Client: The target is a GIY-YIG domain-containing protein.

Target sequence: MEYFVYIIYSQTLDRYYIGHYQNIEERIQRHNQGNGASYTKKAKDWELRYTEAFDTRAEANQRELSIKKKKSRKYIEWIIANNNHE

Starting antibody Fv, numbered sequentially along each chain: VH: EVQLVESGGGLVQPGGSLRLSCAASGLTLRRDVMSWVRQAPGKGLEWVSVFRGSRYTNNADSVKGRFTISRDNSKNTLYLQMNSLRAEDTAVYYCARIQGAGAFGVWGQGTTVTVSS VL: DIQMTQSPSSLSASVGDRVTITCRASQSVGTLLNWYQQKPGKAPKLLIYAASKLQSGVPSRFSGSGSGTDFTLTISSLQPEDFAIYYCQEGNLLNLRFTFGPGTKVDIK

A model of the two together, with the target as the first chain:
């Protein structure tokens, strides 16, 4: 059973969102239906820009939080462009 | 430096089998999205197969049921098992790493497969 | 499945010219459209990802634009080393399917 950190992008908002989940397709569909996080309810055009696989939810959550703590759009774009796991 | 090196290409008769290898260095395949892409002589690029995570795979319809992508994490190597080969499978086969936005950011130099009587 | 088309199939241009290549998808791909350059006997090289993002190490004369179904690659001032075939490609990390366009050959006159 795998867990995924994902980064989605909305062209309407020009914004990224980071999350984790087991079923990425279902989670992104919920974001686009307005049933996701409060932040993502502002758009319906979320597209998947990045995935990273983990064995446990705890590992995925730690990665998500570490990315969010940087508070840096530049860092998010670097992850997407480099597929970097370091 | 990320590097991908394909091997295992060659001449094979129709109906035959061949296994391609892609040795990776400068990256750990376990977490990456990896793919095979082929190019027939004088033709464009064609996506063949993809591997994500520990078990998520998909194949192009043209090779479904005949080709199997796999990965050996201990050898940091991606494979393409090709069975029931046909003349139209003749191509250069590239190994590639998919980065964000589904883009093929790192490519090997390719290995040539020729399917001929 | 998504069908991709490119226009033109080939062109000839002079050094210094502005070159524009278009790509059309049969259904919307959002901004998940990427561009490649391939020289004879070489593997493809990623130029542009996510419609408009310049890959590291790619000269700034290359740019991309578009969203949805219609996309453009522009070379602002063609150089002798830009003689190549250019491919667009859509990629879907959700359903794990990927489609390349048929290519556009650029010859330098």
């Amino acid at each position: 059973m795998e867990y995924f950190v994902y980064i989605i992008y909305s062209q309407t908002l020009d914004r990224y969102y980071i999350g984790h989940y087991q079923n990425i397709e279902e989670r992104i569909q919920r974001h686009n239906q307005g049933n996701g996080a409060s932040y993502t309810k502002k758009a319906k055009d979320w597209e998947l820009r990045y995935t990273e696989a983990f064995d446990t939810r705890a590992e995925a959550n730690q990665r998500e939080l570490s990315i969010k703590k940087k508070k840096s759009r530049k860092y998010i774009e670097w992850i997407i462009a480099n597929n970097n796991h370091e | 430096e990320v590097q991908l090196v394909e091997s295992g290409g060659g001449l094979v008769q129709p109906g035959g089998s061949l296994r391609l290898s892609c040795a990776a260095s400068g990256l750990t395949l376990r977490r990456d999205v990896m793919s095979w892409v082929r190019q027939a002589p004088g033709k464009g690029l064609e996506w063949v197969s993809v591997f994500r995570g520990s078990r998520y795979t998909n194949n192009a319809d043209s090779v479904k049921g005949r080709f199997t992508i796999s990965r050996d994490n201990s050898k940091n190597t991606l494979y393409l098992q090709m069975n029931s080969l046909r003349a139209e499978d003749t191509a250069v086969y590239y190994c590639a790493r998919i980065q964000g936005a589904g883009a093929f950011g790192v490519w090997g130099q390719g290995t040539t497969v020729t399917v001929s009587s | 499945d998504i069908q991709m088309t490119q226009s033109p199939s080939s062109l000839s241009a002079s050094v210094g010219d502005r070159v524009t290549i278009t790509c059309r998808a049969s259904q919307s791909v959002g901004t998940l459209l990427n561009w490649y350059q391939q020289k004879p006997g070489k593997a493809p090289k990623l130029l542009i990802y996510a419609a408009s993002k310049l890959q590291s190490g790619v000269p700034s004369r290359f740019s991309g634009s578009g969203s949805g179904t219609d996309f453009t690659l522009t070379i602002s001032s063609l150089q002798p080393e830009d003689f190549a075939i250019y491919y667009c490609q859509e990629g879907n990390l959700l359903n794990l399917r990927f489609t390349f366009g048929p290519g556009t050959k650029v010859d330098i006159k």

All structures and outcomes here are computed, with each effect judged by comparing predicted interfaces.

The first trial combines heavy-chain R52H/Q99N with light-chain K53Y. Heavy-chain Arg52 rests on target Phe4 and heavy-chain Gln99 hydrogen-bonds to the target's Ala81 backbone, while light-chain Lys53 forms a salt bridge with target Glu77. Is affinity likely to rise or fall?

Consultant: Likely to rise, so this becomes the parent sequence. Heavy-chain His52 lies against target Phe4 and Thr51 through Ala53, hydrogen-bonding to Thr51. Heavy-chain Asn99 keeps the backbone bond, while light-chain Tyr53 only grazes the target. Broader contact with the target's strand may help, though no edit is isolated.

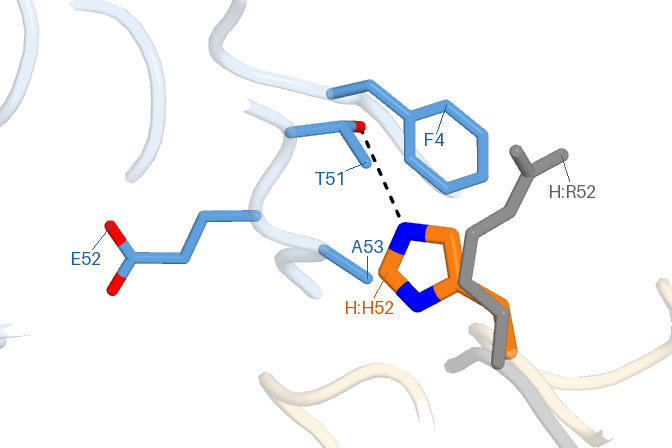
Heavy-chain R52H beside target Phe4, Thr51, Glu52 and Ala53, with the old side chain gray, the new orange and target residues blue. Each close-up shows one of several predicted models, with close polar atoms joined by dashes; a bond that most other predictions lack is treated as absent in the text.

Client: Next is heavy-chain R31K/G53K. Arg31 pairs with target Glu52 and contacts target Ala53, Phe54 and His85; Gly53 barely reaches the target. Does the grip weaken or strengthen?

Consultant: The predicted grip weakens greatly. Heavy-chain Lys31 merely brushes target His85, and heavy-chain Lys53 bonds to the target's Thr51 backbone. Lysine keeps the charge but lacks arginine's flat, hydrogen-bonding tip, and the side chain replacing glycine may crowd the loop.

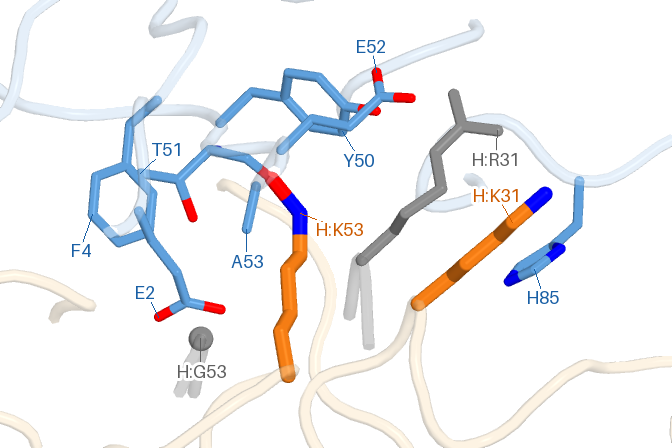
Heavy-chain R31K/G53K near target Phe4, Thr51, Glu52, Ala53 and His85.

Client: In heavy-chain V33A/G100S, Val33 only skims target Thr51, while Gly100 in CDR-H3 makes backbone hydrogen bonds to target Ile80 and Asn83. Does recognition improve?

Consultant: No, predicted recognition worsens sharply. Heavy-chain Ala33 has no steady contact, and heavy-chain Ser100 meets target Tyr50 but loses the bond to target Ile80. Glycine may permit a close backbone approach that a side chain obstructs.

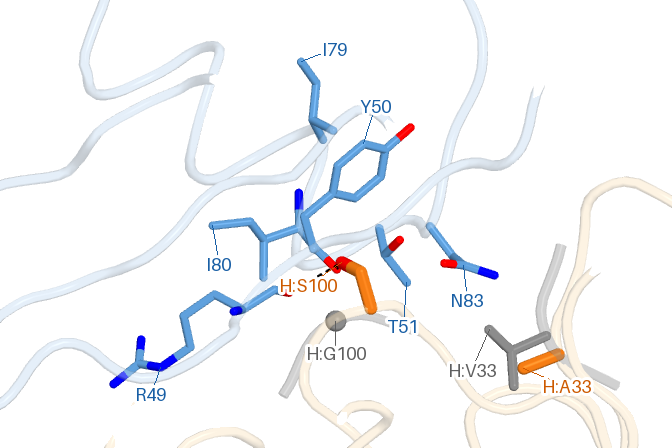
Heavy-chain V33A/G100S near target Tyr50, Thr51, Ile80 and Asn83.

Client: Consider light-chain Y49V/N95L. Framework Tyr49 sits against target Ala81, and Asn95 has no lasting target contact. Is the binder likely to be stickier?

Consultant: Yes, likely stickier, and both edits join the parent sequence. Light-chain Val49 still touches target Ala81, while light-chain Leu95 stays off the target. Light-chain Tyr53 now settles on target Glu77 and Ala81, and light-chain Gln55 bonds to the latter's backbone. The smaller valine may let its neighbours approach this helix.

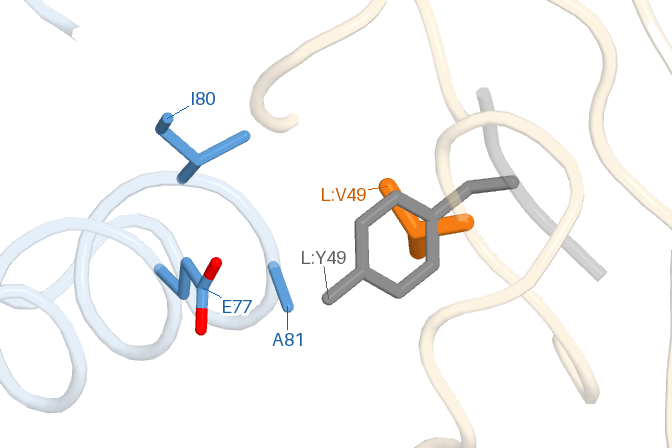
Light-chain Y49V beside target Glu77, Ile80 and Ala81.

Client: Now heavy-chain G53W with light-chain Y53N. The glycine hardly touches the target, while the tyrosine lies on target Glu77 and Ala81. Is binding lower or higher?

Consultant: Much lower, by prediction. The tryptophan reaches target Phe4 and Ala53, but heavy-chain Arg31 loses contacts along that strand, and the asparagine barely meets target Glu77. Added bulk on one side and lost packing on the other could both contribute.

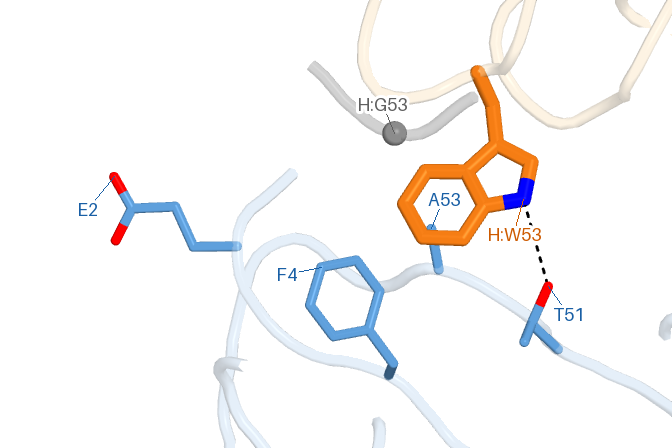
Heavy-chain G53W near target Glu2, Phe4, Thr51 and Ala53.

Client: Take heavy-chain R30Y with light-chain Y53K. The arginine forms a salt bridge with target Asp55, and the tyrosine leans on target Glu77 and Ala81. Should I prioritize this pair?

Consultant: No, predicted binding falls. Heavy-chain Tyr30 hydrogen-bonds to target Glu2 and Asp55, but cannot complement their charge. Light-chain Lys53 pairs with target Glu77 yet sits near target Arg73, where repulsion may offset the attraction.

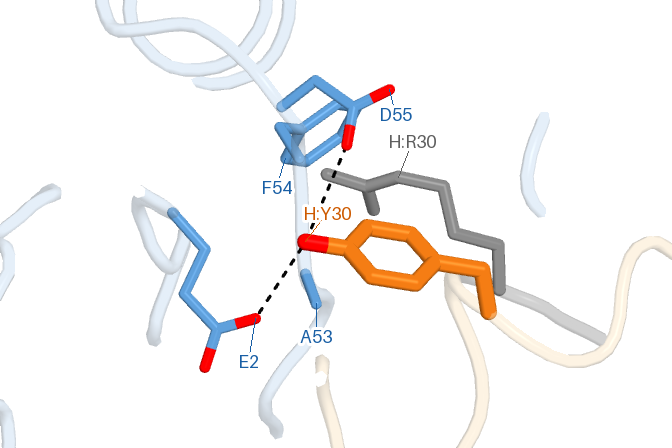
Heavy-chain R30Y beside target Glu2, Ala53, Phe54 and Asp55.

Client: Next come heavy-chain R30L/R31Y and light-chain A50T. The arginines pair with target Asp55 and Glu52 respectively, and the alanine touches target Arg49. Is affinity gained or lost?

Consultant: Likely lost. Heavy-chain Leu30 makes no steady contact and heavy-chain Tyr31 only grazes target Ala53, while light-chain Thr50 stays on target Arg49. Removing positive charge opposite an acidic patch is the probable cost.

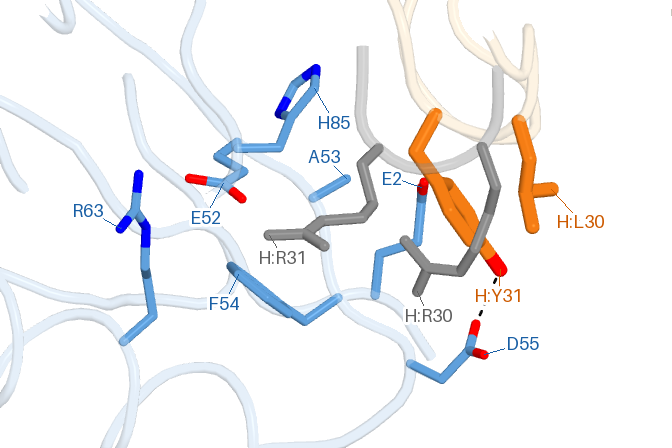
Heavy-chain R30L/R31Y near target Glu2, Glu52, Ala53, Asp55 and His85.

Client: What about heavy-chain H52R/I98A? His52 contacts target Phe4, Thr51 and Glu52, while Ile98 scarcely reaches target Asn83. Does this loosen or tighten the grip?

Consultant: It tightens the modelled grip, and both edits enter the parent sequence. The restored heavy-chain Arg52 lies on target Phe4 and Ile24 and forms a salt bridge with target Glu25, which it lacked at the start. Heavy-chain Ala98 bonds through its backbone to target Asn83. Either could help, and the first trial's gain may not have come from histidine.

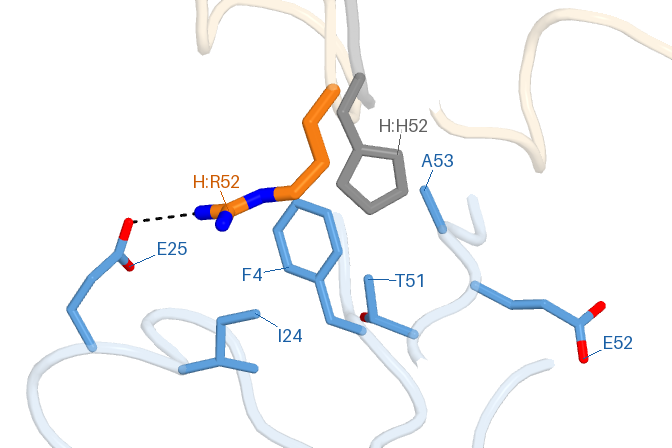
Heavy-chain H52R among target Phe4, Ile24, Glu25, Thr51 and Glu52.

Client: Then heavy-chain N99Q with light-chain L94I. The asparagine fits against target Ala81 through Asn83, and the leucine against target Ile24, Glu25, Ile28 and Leu48. Is the target recognized better?

Consultant: No, far worse in the prediction. Heavy-chain Gln99 keeps the bond to the target's Ala81 backbone but loses the packing, and light-chain Ile94 loses target Ile24. Both edits preserve chemistry, which suggests that length or branching matters at one or both sites.

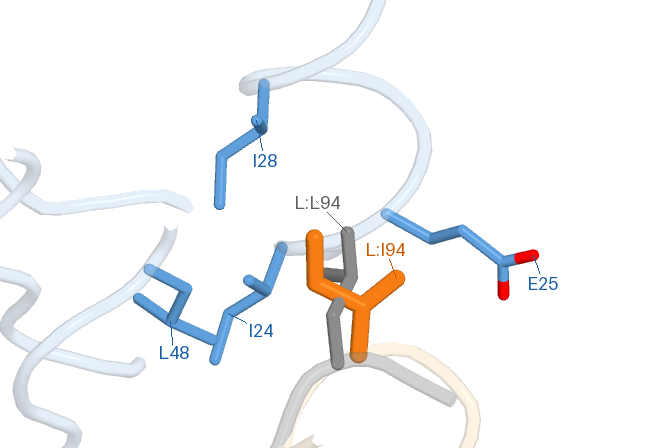
Light-chain L94I beside target Ile24, Glu25, Ile28 and Leu48.

Client: In heavy-chain R30Y/R97N, Arg30 currently bridges to target Glu2 and Asp55, while Arg97 rests on target Asn83. Should I expect a stickier binder?

Consultant: No, likely less sticky. Heavy-chain Asn97 hydrogen-bonds to target Asn83, but the pose shifts and heavy-chain Tyr30 has no stable contact. The lost salt bridges may have helped hold the orientation.

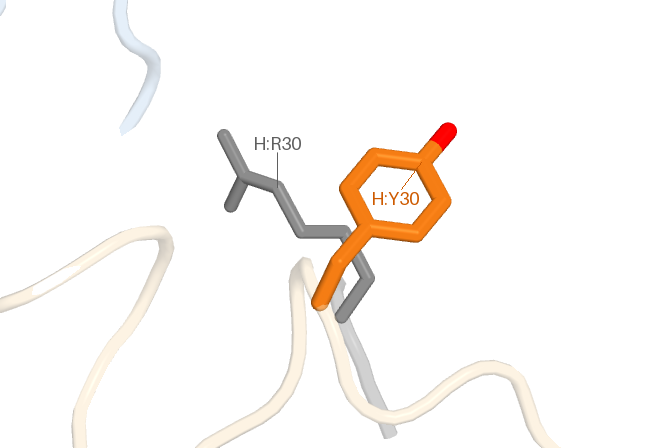
Heavy-chain R30Y, with the old binder overlaid on the new pose and no target residue near enough to draw.

Client: Next is heavy-chain R52N with light-chain Y53N. The arginine contacts target Phe4, Ile24 and Glu25, and the tyrosine both packs against and hydrogen-bonds to target Glu77. Does binding go down or up?

Consultant: Predicted binding goes far down. Heavy-chain Asn52 has no lasting contact, and light-chain Asn53 only skims the target. Asparagine is probably too short to bridge these gaps.

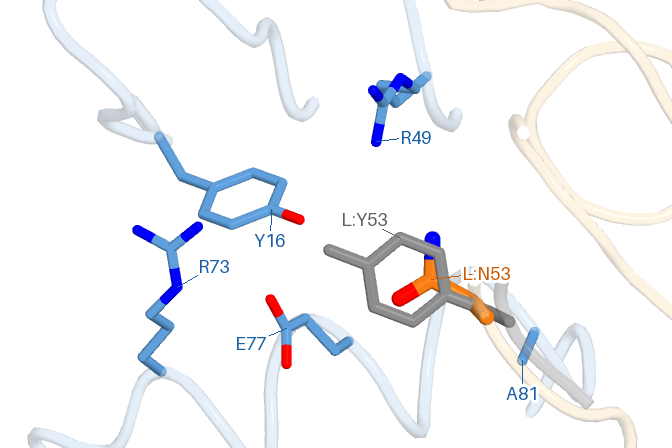
Light-chain Y53N near target Arg49, Glu77 and Ala81.

Client: Consider heavy-chain R55H/A101E with light-chain T31W. Heavy-chain Arg55 pairs with target Glu2, and heavy-chain Ala101 bonds backbone to backbone with target Arg49. The threonine hydrogen-bonds to target Glu47 and Arg49. Is this worth prioritizing?

Consultant: No, expected binding falls steeply. The variant has no reliably predicted placement, so its contacts cannot explain the result. Bulk replacing two small, hydrogen-bonded residues is only a possible cause.

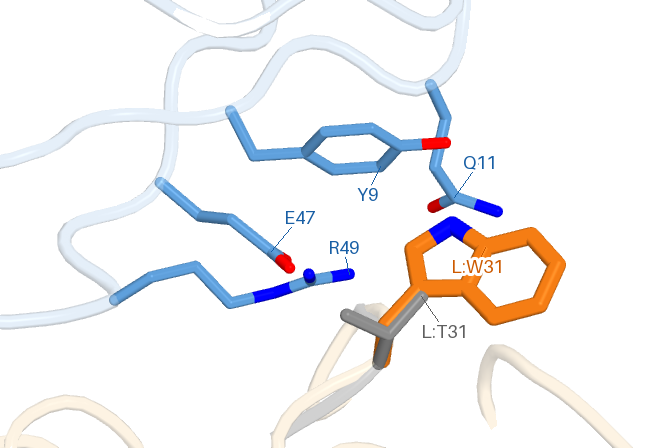
Light-chain T31W, overlaid on the parent's pose, near target Tyr9, Gln11, Glu47 and Arg49.

Client: Now light-chain A50N/Q55R/L93Y. Ala50 touches target Arg49, Gln55 hydrogen-bonds to target Asn82, and Leu93 lies on target Leu48. Is a gain or loss of affinity likely?

Consultant: A large loss is likely. The pose moves, and light-chain Tyr93 sits on target Thr51 through Ala53 instead. Light-chain Asn50 bonds to the target's Arg49 backbone, while light-chain Arg55 barely reaches target Asn82. The larger side chains may displace the binder, costing heavy-chain Arg30 and Arg31 some contacts.

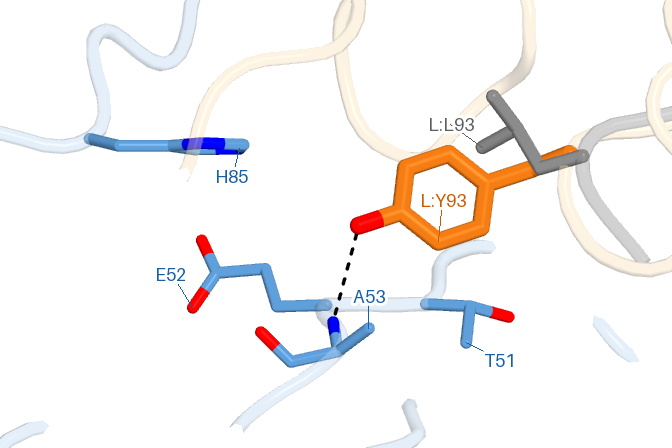
Light-chain L93Y near target Thr51, Glu52, Ala53 and His85, with the old binder overlaid on the new pose.

Client: Light-chain A50Y/L93E changes the same alanine on target Arg49 and leucine on target Leu48. Is the hold weaker or stronger?

Consultant: Much weaker, as modelled, again with a shifted pose. Light-chain Tyr50 contacts target Arg49 and Ile80, but light-chain Glu93 only brushes target Thr51. Glutamate is a poor partner for a leucine, and the ring may need too much room.

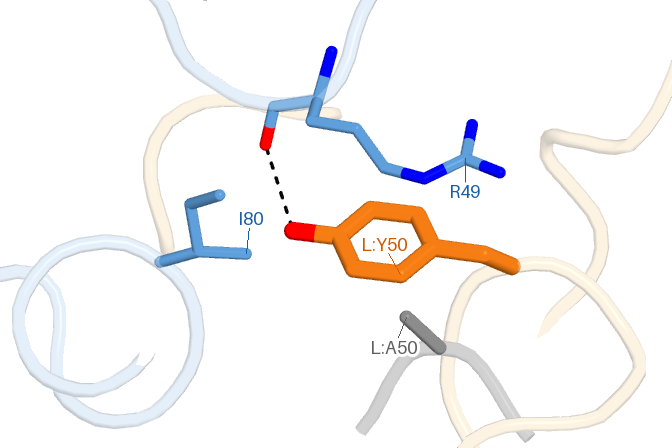
Light-chain A50Y beside target Arg49 and Ile80.

Client: Take heavy-chain R55T/A98I with light-chain Y53K. The arginine pairs with target Glu2, the alanine's backbone bonds to target Asn83, and the tyrosine holds target Glu77. Does this improve recognition?

Consultant: No, computed recognition worsens. Heavy-chain Thr55 and Ile98 barely touch those partners, and heavy-chain Asn99 loses packing, perhaps because its bulkier neighbour moves the loop. Light-chain Lys53 again pairs with target Glu77 at the price of approaching target Arg73.

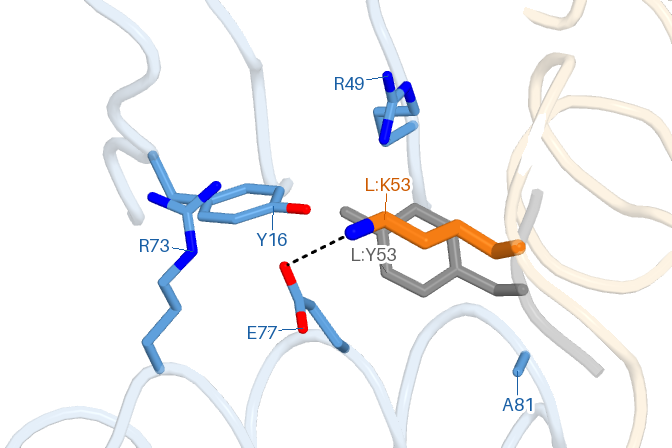
Light-chain Y53K near target Tyr16, Arg49, Arg73, Glu77 and Ala81.

Client: In light-chain T31A/Y53Q/L94P, Thr31 bonds to target Glu47 and Arg49, Tyr53 bonds to target Glu77, and Leu94 covers target Ile24, Ile28 and Leu48. Is the variant stickier?

Consultant: No, likely far less sticky, and the pose changes. Light-chain Ala31 merely rests on target Arg49, light-chain Gln53 moves to target Tyr16 and Ile80, and light-chain Pro94 leaves target Ile28 and Leu48. Losing polar and hydrophobic anchors together probably lets the binder slide.

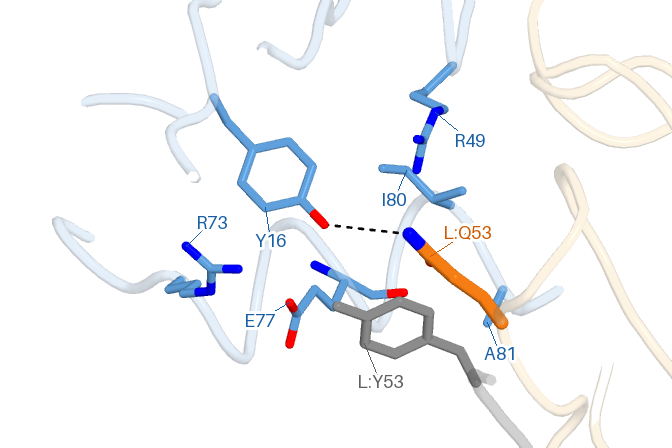
Light-chain Y53Q near target Tyr16, Glu77 and Ile80.

Client: Then heavy-chain G100A with light-chain S56G. The glycine's backbone bonds to that of target Ile80, and the serine's backbone to target Asn82. Is binding lower or higher?

Consultant: Predicted to be much lower. Light-chain Gly56 keeps its bond. Heavy-chain Ala100 touches target Ile80 and bonds to target Asn83, but loses the backbone pairing, as serine did. Even a methyl group may be too much here.

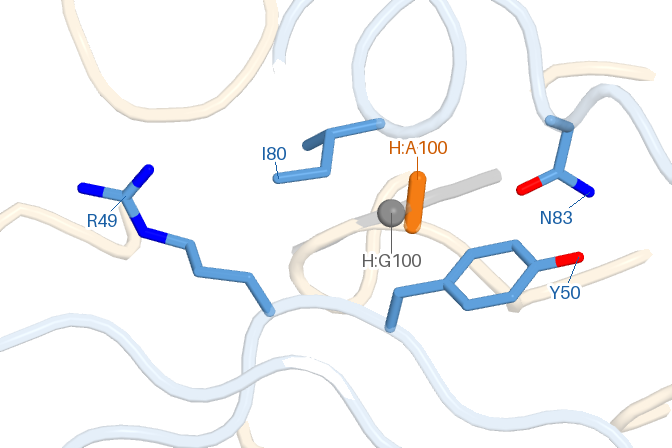
Heavy-chain G100A beside target Arg49, Tyr50, Ile80 and Asn83.

Client: Which design is best overall?

Consultant: The parent sequence from the eighth trial, with a confidently modelled interface and far better predicted binding than the start. It carries heavy-chain I98A/Q99N and light-chain Y49V/K53Y/N95L.

Final sequence: VH: EVQLVESGGGLVQPGGSLRLSCAASGLTLRRDVMSWVRQAPGKGLEWVSVFRGSRYTNNADSVKGRFTISRDNSKNTLYLQMNSLRAEDTAVYYCARANGAGAFGVWGQGTTVTVSS VL: DIQMTQSPSSLSASVGDRVTITCRASQSVGTLLNWYQQKPGKAPKLLIVAASYLQSGVPSRFSGSGSGTDFTLTISSLQPEDFAIYYCQEGNLLLLRFTFGPGTKVDIK

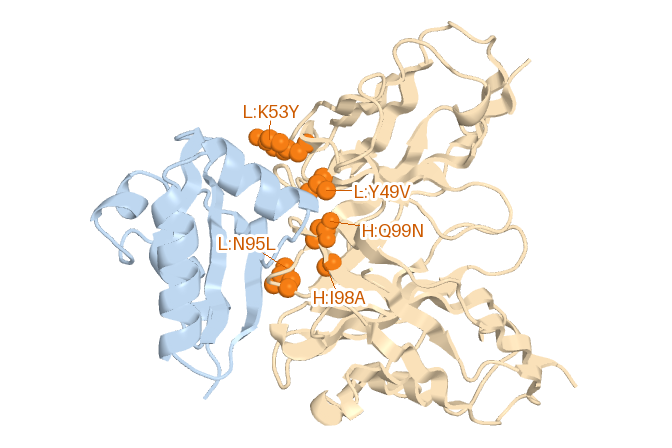
The final complex, with the target pale blue, the binder pale orange and side chains that differ from the start as orange spheres.

Client: What does this target want from a binder?

Consultant: Edits came in groups, so individual preferences are inferences. The predictions favor heavy-chain arginines at 30, 31, 52 and 55, facing target Glu2, Glu25, Glu52 and Asp55. They favor a compact heavy-chain Ala98, Asn99, Gly100 and Ala101, whose hydrogen bonds reach target Arg49, Ile80, Ala81 and Asn83.

They also favor light-chain Leu93 and Leu94 on the hydrophobic patch around target Leu48, and light-chain Thr31 bonding to target Glu47 and Arg49. Along the target helix bearing Glu77 and Ala81, they prefer light-chain Tyr53, with small light-chain Val49 and Ala50 nearby.

They disfavor side chains replacing heavy-chain Gly53 or Gly100, removal of those arginines, positive charge near target Arg73, and bulky additions that gain local contacts while shifting the pose.